Edits to a nanobody designed against a glutaredoxin domain-containing protein

The target is a glutaredoxin domain-containing protein from Bacteroidota.

Target sequence: MAESNKLKIFGTGWCPKSAILANHLQAEWIDFEFLNVETDAQAEQTVRNLYQGELKFPTVMFEEKHLKNPTILELNKFLKENNIDE

Starting nanobody (VHH), numbered sequentially along the chain: EVQLLESGGGEVQPGGSLRLSCAASGFTFRINAMSWYRQAPGKQREWVSVIKPDGGAEYAESVKGRFTISRDNAKNTLYLQMSSLRAEDTAVYYCTSFIYTDSSLRNVRLYWGQGTLVTVKP

The two are predicted to dock like this:
Amino acid sequence: MAESNKLKIFGTGWCPKSAILANHLQAEWIDFEFLNVETDAQAEQTVRNLYQGELKFPTVMFEEKHLKNPTILELNKFLKENNIDE
Amino acid sequence: EVQLLESGGGEVQPGGSLRLSCAASGFTFRINAMSWYRQAPGKQREWVSVIKPDGGAEYAESVKGRFTISRDNAKNTLYLQMSSLRAEDTAVYYCTSFIYTDSSLRNVRLYWGQGTLVTVKP
């Protein structure tokens, strides 16, 4: 339960959208965990469970909520709605 | 400990060519995807190209056919061969990678080099 409260990004090391999201959170000093869906089988399964077996990334998750492939604006709205912003 | 050092930038005429290099150290180069980004003055940093560990490459539409990304795992070096350069290619070019920050191999951070300036004269 404690680990499910941390902001997560599911992505890959090669995906430009994953890098844009990670860079944004790092620049804003927002704590998050980056999970690589190509090397972490549990991360892969988590994403596939969200999308009826399809592997869609990047995916941002906090608690039981998720965003598929968000823009920075959508990410910022999500952060604010979940009181994650600083 | 992690270092990414770009080089090869300079001034060039339109239509010219340059080859950028990124010397990498402090991590296991051969298993990481490596990317180039660029940032023109006053603009947001934009993705240029990525090369995967297996050699597969992808390019932004604006550079496709003109730029070639490559890597030399024996030298821990990433390259970007640029040709048919245009004024809009003027930017600071950065190499980057997601790199593990601890021995658990779960926590990654995105690292950037300091950049190398490419100027295409009008």
């Amino acid at each position: 339960m404690a680990e499910s409260n941390k902001l997560k990004i599911f992505g890959t090391g090669w995906c430009p959208k994953s890098a844009i999201l990670a860079n944004h959170l790092q620049a804003e000093w927002i704590d998050f965990e980056f999970l690589n869906v190509e090397t972490d089988a549990q991360a892969e399964q988590t994403v596939r469970n969200l999308y009826q077996g399809e592997l869609k990334f990047p995916t941002v998750m906090f608690e039981e909520k998720h965003l598929k492939n968000p823009t920075i604006l959508e990410l910022n709205k999500f952060l604010k709605e979940n009181n994650i912003d600083e | 400990e992690v270092q990414l050092l770009e080089s090869g930038g300079g001034e060039v005429q339109p239509g010219g060519s340059l080859r950028l290099s990124c010397a990498a150290s402090g991590f296991t180069f051969r298993i990481n995807a490596m990317s180039w980004y660029r940032q023109a003055p006053g603009k947001q940093r934009e993705w240029v190209s990525v090369i995967k560990p297996d050699g597969g490459a992808e390019y932004a539409e604006s550079v496709k056919g003109r730029f070639t990304i490559s890597r030399d795992n024996a030298k821990n070096t990433l390259y970007l061969q640029m040709s048919s350069l245009r004024a809009e290619d003027t930017a600071v070019y950065y190499c980057t990678s997601f790199i593990y920050t601890d021995s658990s191999l779960r926590n990654v951070r995105l690292y950037w080099g300091q950049g190398t300036l490419v100027t295409v004269k009008p």

All structures here are computed models, and the binding outcomes are predictions drawn from them rather than measurements.

The first design combines V50F in the binder's CDR2 with R109Y in CDR3 and is computed to be favorable. The starting nanobody cannot be placed reliably on the target, whereas F50 now rests against target W14 and P16, and Y109 against target Q26. An aromatic ring suits tryptophan and proline surfaces, although this comparison does not separate the two edits. The design becomes the template, the running best on which further edits are made and judged.

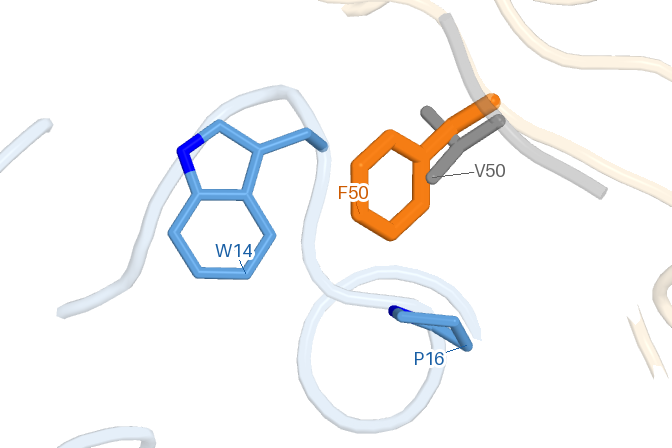
V50F is shown with target W14 and P16, with the old side chain in gray, the new one in orange and target residues in blue. In every panel, a dashed line is a polar contact in that particular model; the text counts only contacts that most of the models share.

The CDR3 edit N107R is computed to be favorable. N107 only grazes target E33 and F34, while R107 forms a salt bridge with target D31. This pairing appears to outweigh the nearby positive charge of target K6. Elsewhere, binder R106 gains a backbone-to-backbone hydrogen bond with target F34, and binder Y100 loses a hydrogen bond to target T39. R107 joins the template.

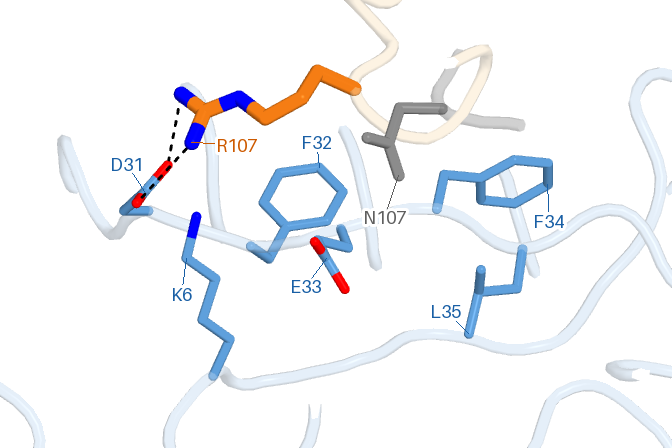
N107R is shown with target K6, D31, E33 and F34.

For Y109N, the computed outcome is unfavorable. Y109 lies against Q26 on a target helix, but N109 keeps no consistent contact, probably because it is too short to reach. The template retains tyrosine.

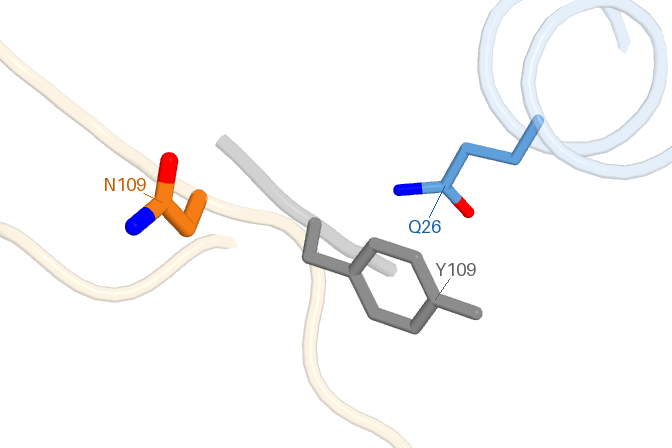
Y109N is shown beside target Q26.

R106F, in CDR3, is computed to be strongly unfavorable. In the template, R106 lies along a target strand, contacting E33 and L35, forming a salt bridge with E33 and pairing its backbone with that of F34. With phenylalanine, no reliable binding mode emerges. An uncharged ring cannot replace the salt bridge, which may help hold the backbones together. R106 stays.

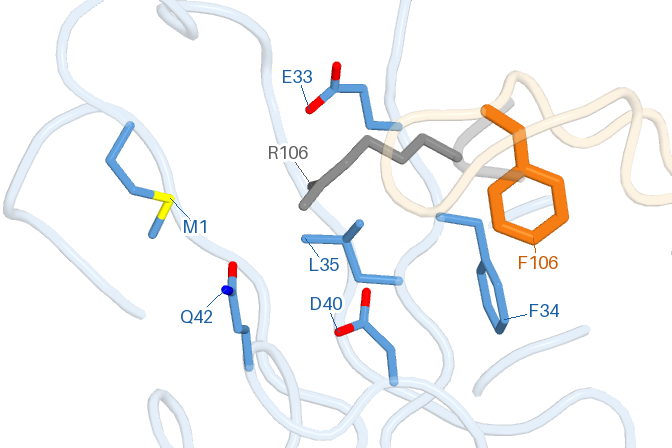
R106F is shown with target E33, F34, L35 and D40.

The next design carries F98S in CDR3 and is computed to be highly unfavorable. F98 covers a patch formed by target G13, S18, A19, A22 and F34, and the serine variant has no dependable placement. A small polar side chain probably leaves this largely nonpolar patch unfilled. The edit is discarded.

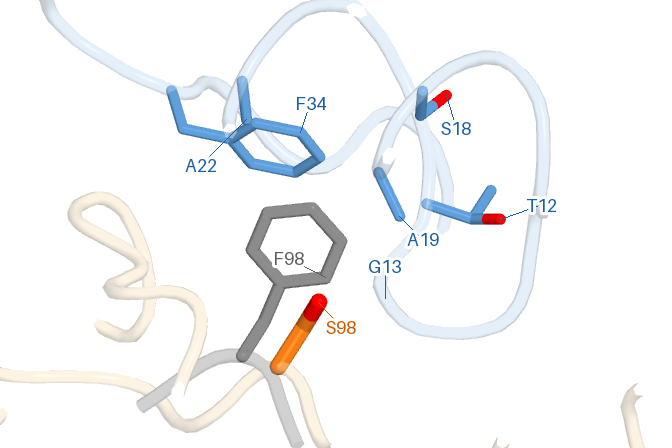
F98S is shown among target G13, S18, A19, A22 and F34.

Together, A33M in CDR1 and V108L in CDR3 are computed to be unfavorable. M33 keeps the contact with target W14 and adds G13, while L108 still meets target F34. Binder R107 gains a salt bridge to target E33 as binder R106 loses its own, and binder F50 and F98 lose touch with target P16 and S18, respectively. The added bulk may shift the interface, but either edit could be responsible, and neither is kept.

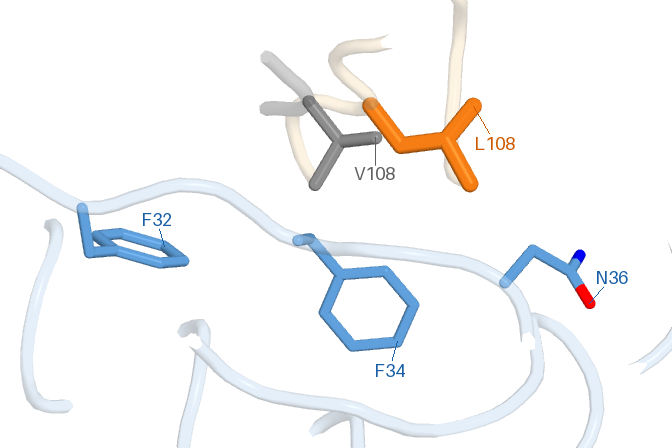
V108L is shown with target F32, F34 and N36.

Pairing Y109N with L110D in CDR3 is computed to be strongly unfavorable. Y109 ordinarily contacts target Q26, and L110 sits against target A19 and N23 while its backbone hydrogen-bonds to Q26. The variant cannot be positioned with confidence. Because Y109N alone costs less, L110D likely adds to the penalty, perhaps by placing a charge where a nonpolar side chain meets the helix. The template is unchanged.

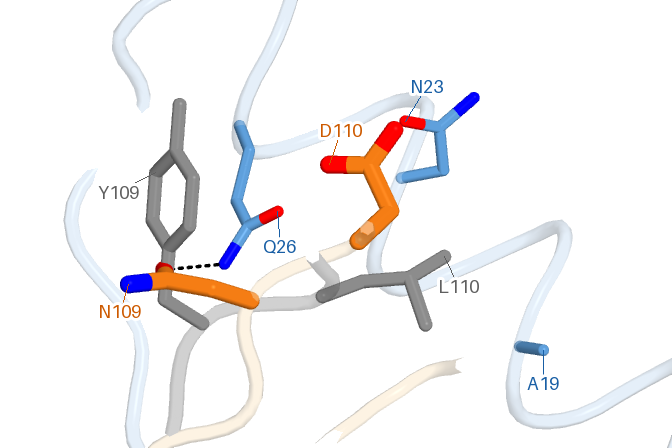
L110D and Y109N are shown with target A19, N23 and Q26.

A design with Y100F and Y109V, both in CDR3, is computed to be unfavorable. Y100 lightly contacts target F34, N36 and T39, whereas F100 brushes only N36. V109 makes only glancing contact with target Q26. Either the missing hydroxyl at 100 or the shorter reach at 109 could explain the result, and both edits are dropped.

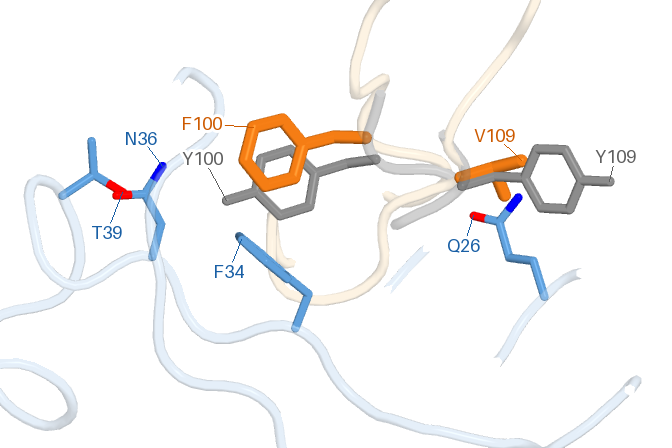
Y100F and Y109V are shown with target Q26, F34, N36 and T39.

With F50W and L110D, the computed outcome is highly unfavorable. F50 covers target W14 and P16, and L110 meets the target helix, but the variant finds no reliable position. Since no design tests F50W alone, its share is unknown, and the aspartate is again a plausible cause. Neither edit is retained.

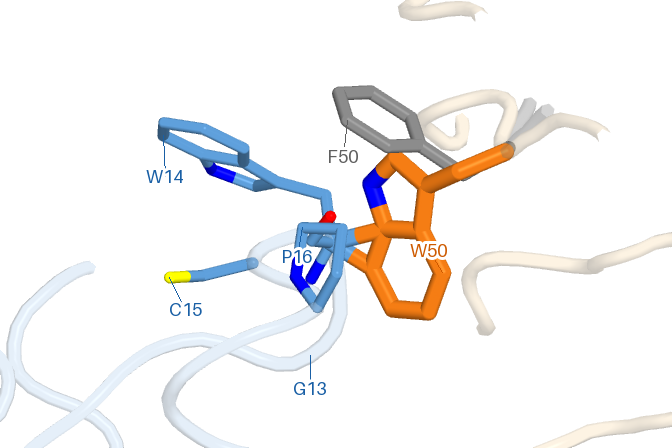
F50W is shown with target G13, W14, C15 and P16.

Y109R, which restores the starting residue, is computed to be neutral. Arginine lies against target Q26 as tyrosine does, suggesting that reach matters more here than aromaticity. It also points to V50F as the likelier source of the first design's gain. The template keeps Y109.

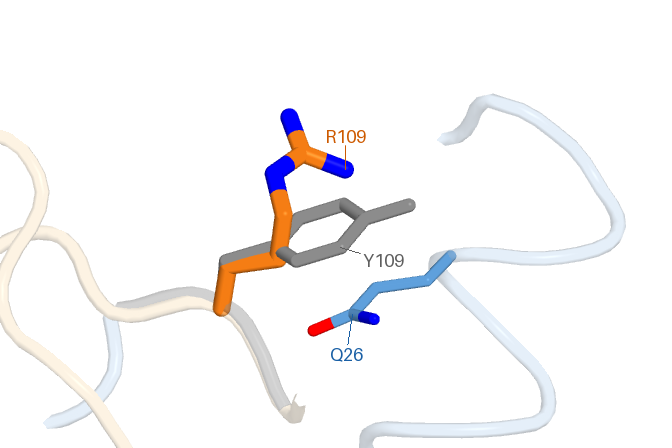
Y109R is shown beside target Q26.

The combination of N32I in CDR1 and L110I is computed to be favorable. Neither residue at binder position 32 contacts the target consistently. I110 preserves the contacts with target A19 and N23 and the backbone hydrogen bond to Q26, and it also reaches A22. Binder R107 gains a hydrogen bond to the backbone of target F32, while binder F98 loses contact with target S18. A closer fit of isoleucine to the helix is plausible, but an indirect effect of N32I cannot be excluded. Both edits enter the template.

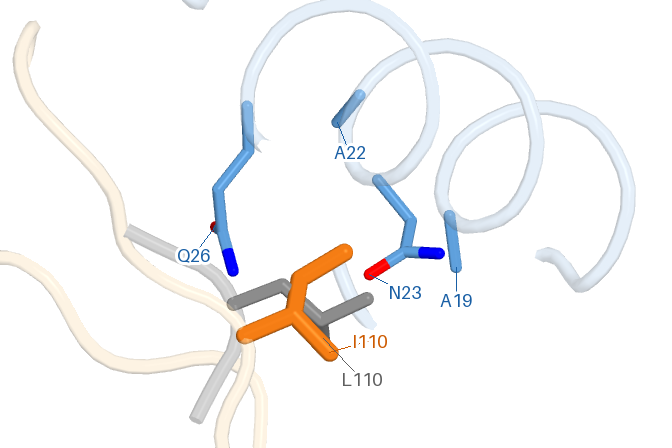
L110I is shown with target A19, A22, N23 and Q26.

V108I is computed to be strongly unfavorable. V108 nestles against target F32 and F34, and with just one more carbon the binder can no longer be placed reliably. Space beside these rings may be tight, which would also fit the earlier design containing V108L. Valine stays.

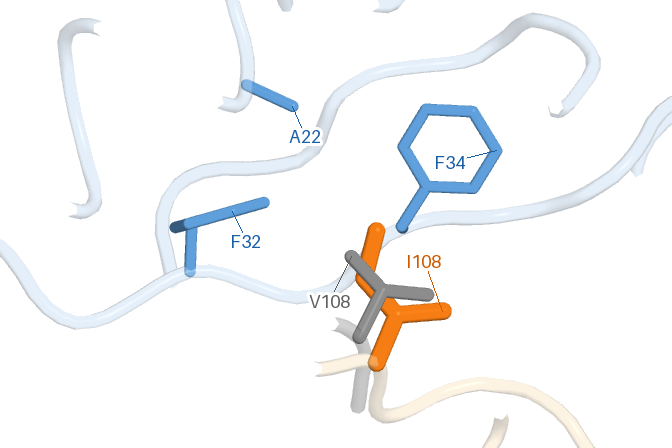
V108I is shown with target A22, F32 and F34.

For S103P in CDR3, the computed outcome is favorable. Neither serine nor proline keeps a contact with the target. Binder Y100, however, trades a hydrogen bond to target N36 for one to the backbone of target F34 and settles against that residue, while binder R107 loses its bond to target F32. Proline may act indirectly by restricting the shape of the loop. This design becomes the template.

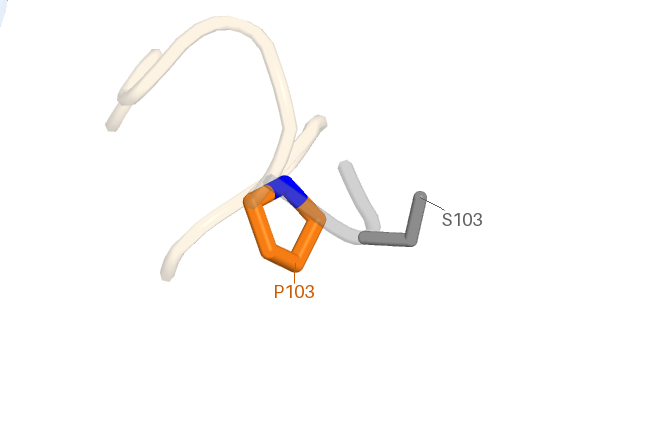
S103P is shown, with no target residue close enough to be drawn.

A33S is computed to be highly unfavorable. A33 rests against target W14, whereas the serine variant yields no dependable complex. A hydroxyl may be poorly accommodated against the tryptophan ring. The template keeps alanine.

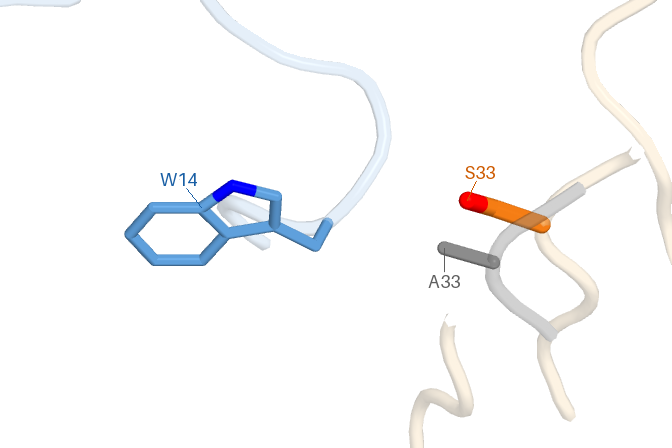
A33S is shown beside target W14.

Combining E58Q in CDR2 with L105G in CDR3 is computed to be strongly unfavorable. E58 has no lasting target contact and L105 only skims target E33, yet the variant's placement is unresolved. The contacts do not explain this, although glycine could loosen the loop. Both edits are set aside.

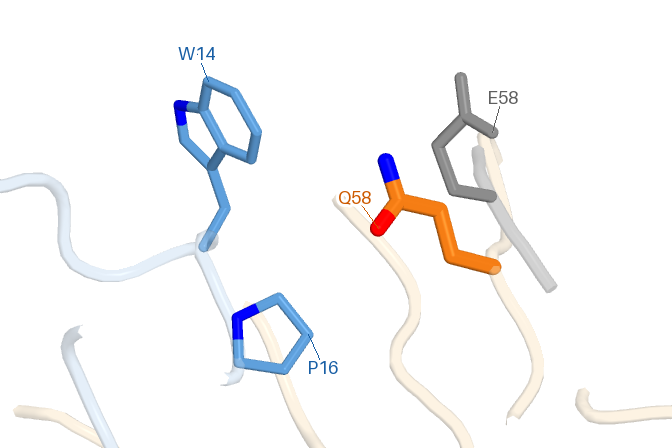
E58Q is shown with target W14 and P16.

A design with A33S and E58Q is computed to be highly unfavorable. S33 meets target W14 as alanine does, Q58 newly grazes the same residue, and binder Y100 gains contact with target N36. These contacts offer no clear reason for the loss. A33S alone carries a large penalty, so E58Q need not be the cause. The template is unchanged.

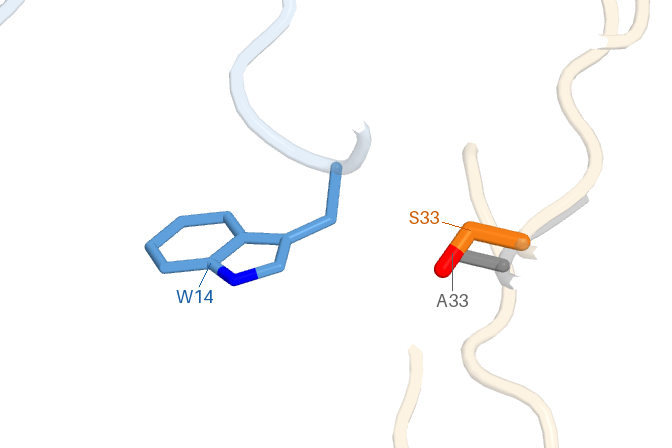
A33S is shown next to target W14.

F50V together with R106M is computed to be strongly unfavorable. In the template, F50 covers target W14 and P16, and R106 forms salt bridges with both target E33 and D40. The variant has no reliable binding mode. Loss of the ring, the charge or both could be responsible, and neither edit is kept.

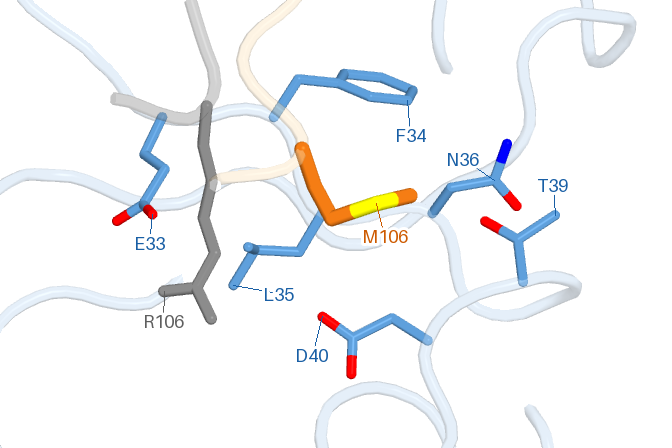
R106M is shown with target E33, F34, L35 and D40.

For F98R with R106K, the computed outcome is highly unfavorable. F98 lies against target G13, A22 and F34, and R106 bridges target E33 and D40, but the variant cannot be positioned dependably. Arginine at 98 probably suits the nonpolar patch poorly, while lysine at 106 keeps the charge but may not reach both partners. The effects are not separated, and both edits are dropped.

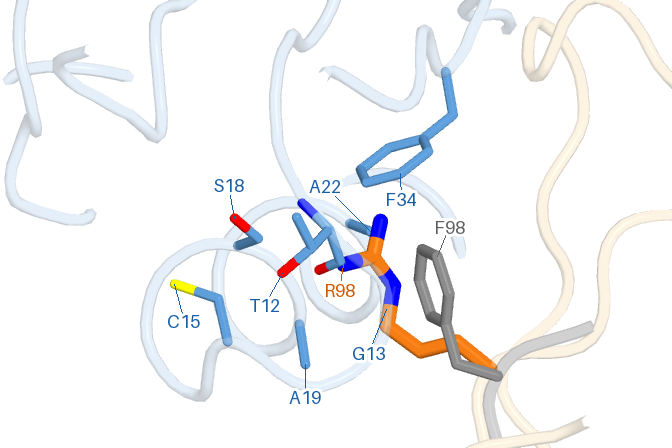
F98R, laid onto the earlier design's pose, is shown with target G13, A19, A22 and F34.

The best design overall carries N32I, V50F, S103P, N107R, R109Y and L110I. It is computed to be far more favorable than the starting nanobody, and its interface is predicted with moderate confidence.

Final sequence: EVQLLESGGGEVQPGGSLRLSCAASGFTFRIIAMSWYRQAPGKQREWVSFIKPDGGAEYAESVKGRFTISRDNAKNTLYLQMSSLRAEDTAVYYCTSFIYTDPSLRRVYIYWGQGTLVTVKP

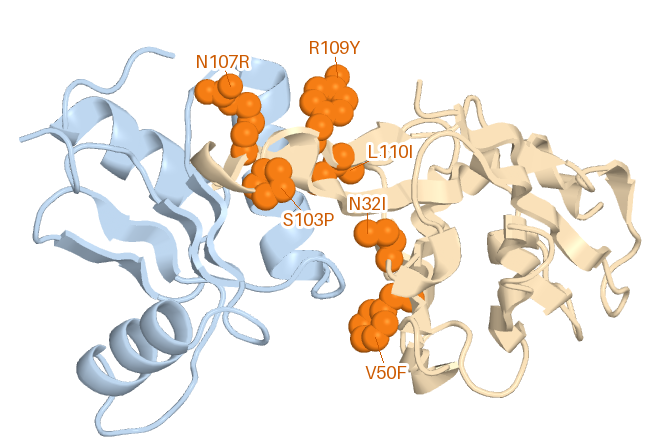
The final complex is shown with the target in pale blue, the binder in pale orange and side chains that differ from the start as orange spheres.

Against this target, the predictions favor a binder that covers target W14 and P16 with phenylalanine at 50 and alanine at 33, supported by binder W47 and K52. They favor phenylalanine at 98 and a compact valine at 108 beside target F34, whose backbone hydrogen-bonds with binder Y100 and R106. Arginine suits position 106, opposite target E33 and D40, and position 107, opposite target D31. Along the target helix, where binder W112 meets N23, the models prefer a branched nonpolar residue at 110 and a long side chain, tyrosine or arginine, at 109. Proline at 103 appears to help indirectly. The predictions argue against serine at 33 or 98, extra bulk at 108, short side chains at 109, loss of arginine at 106 and, on the evidence of paired edits, aspartate at 110.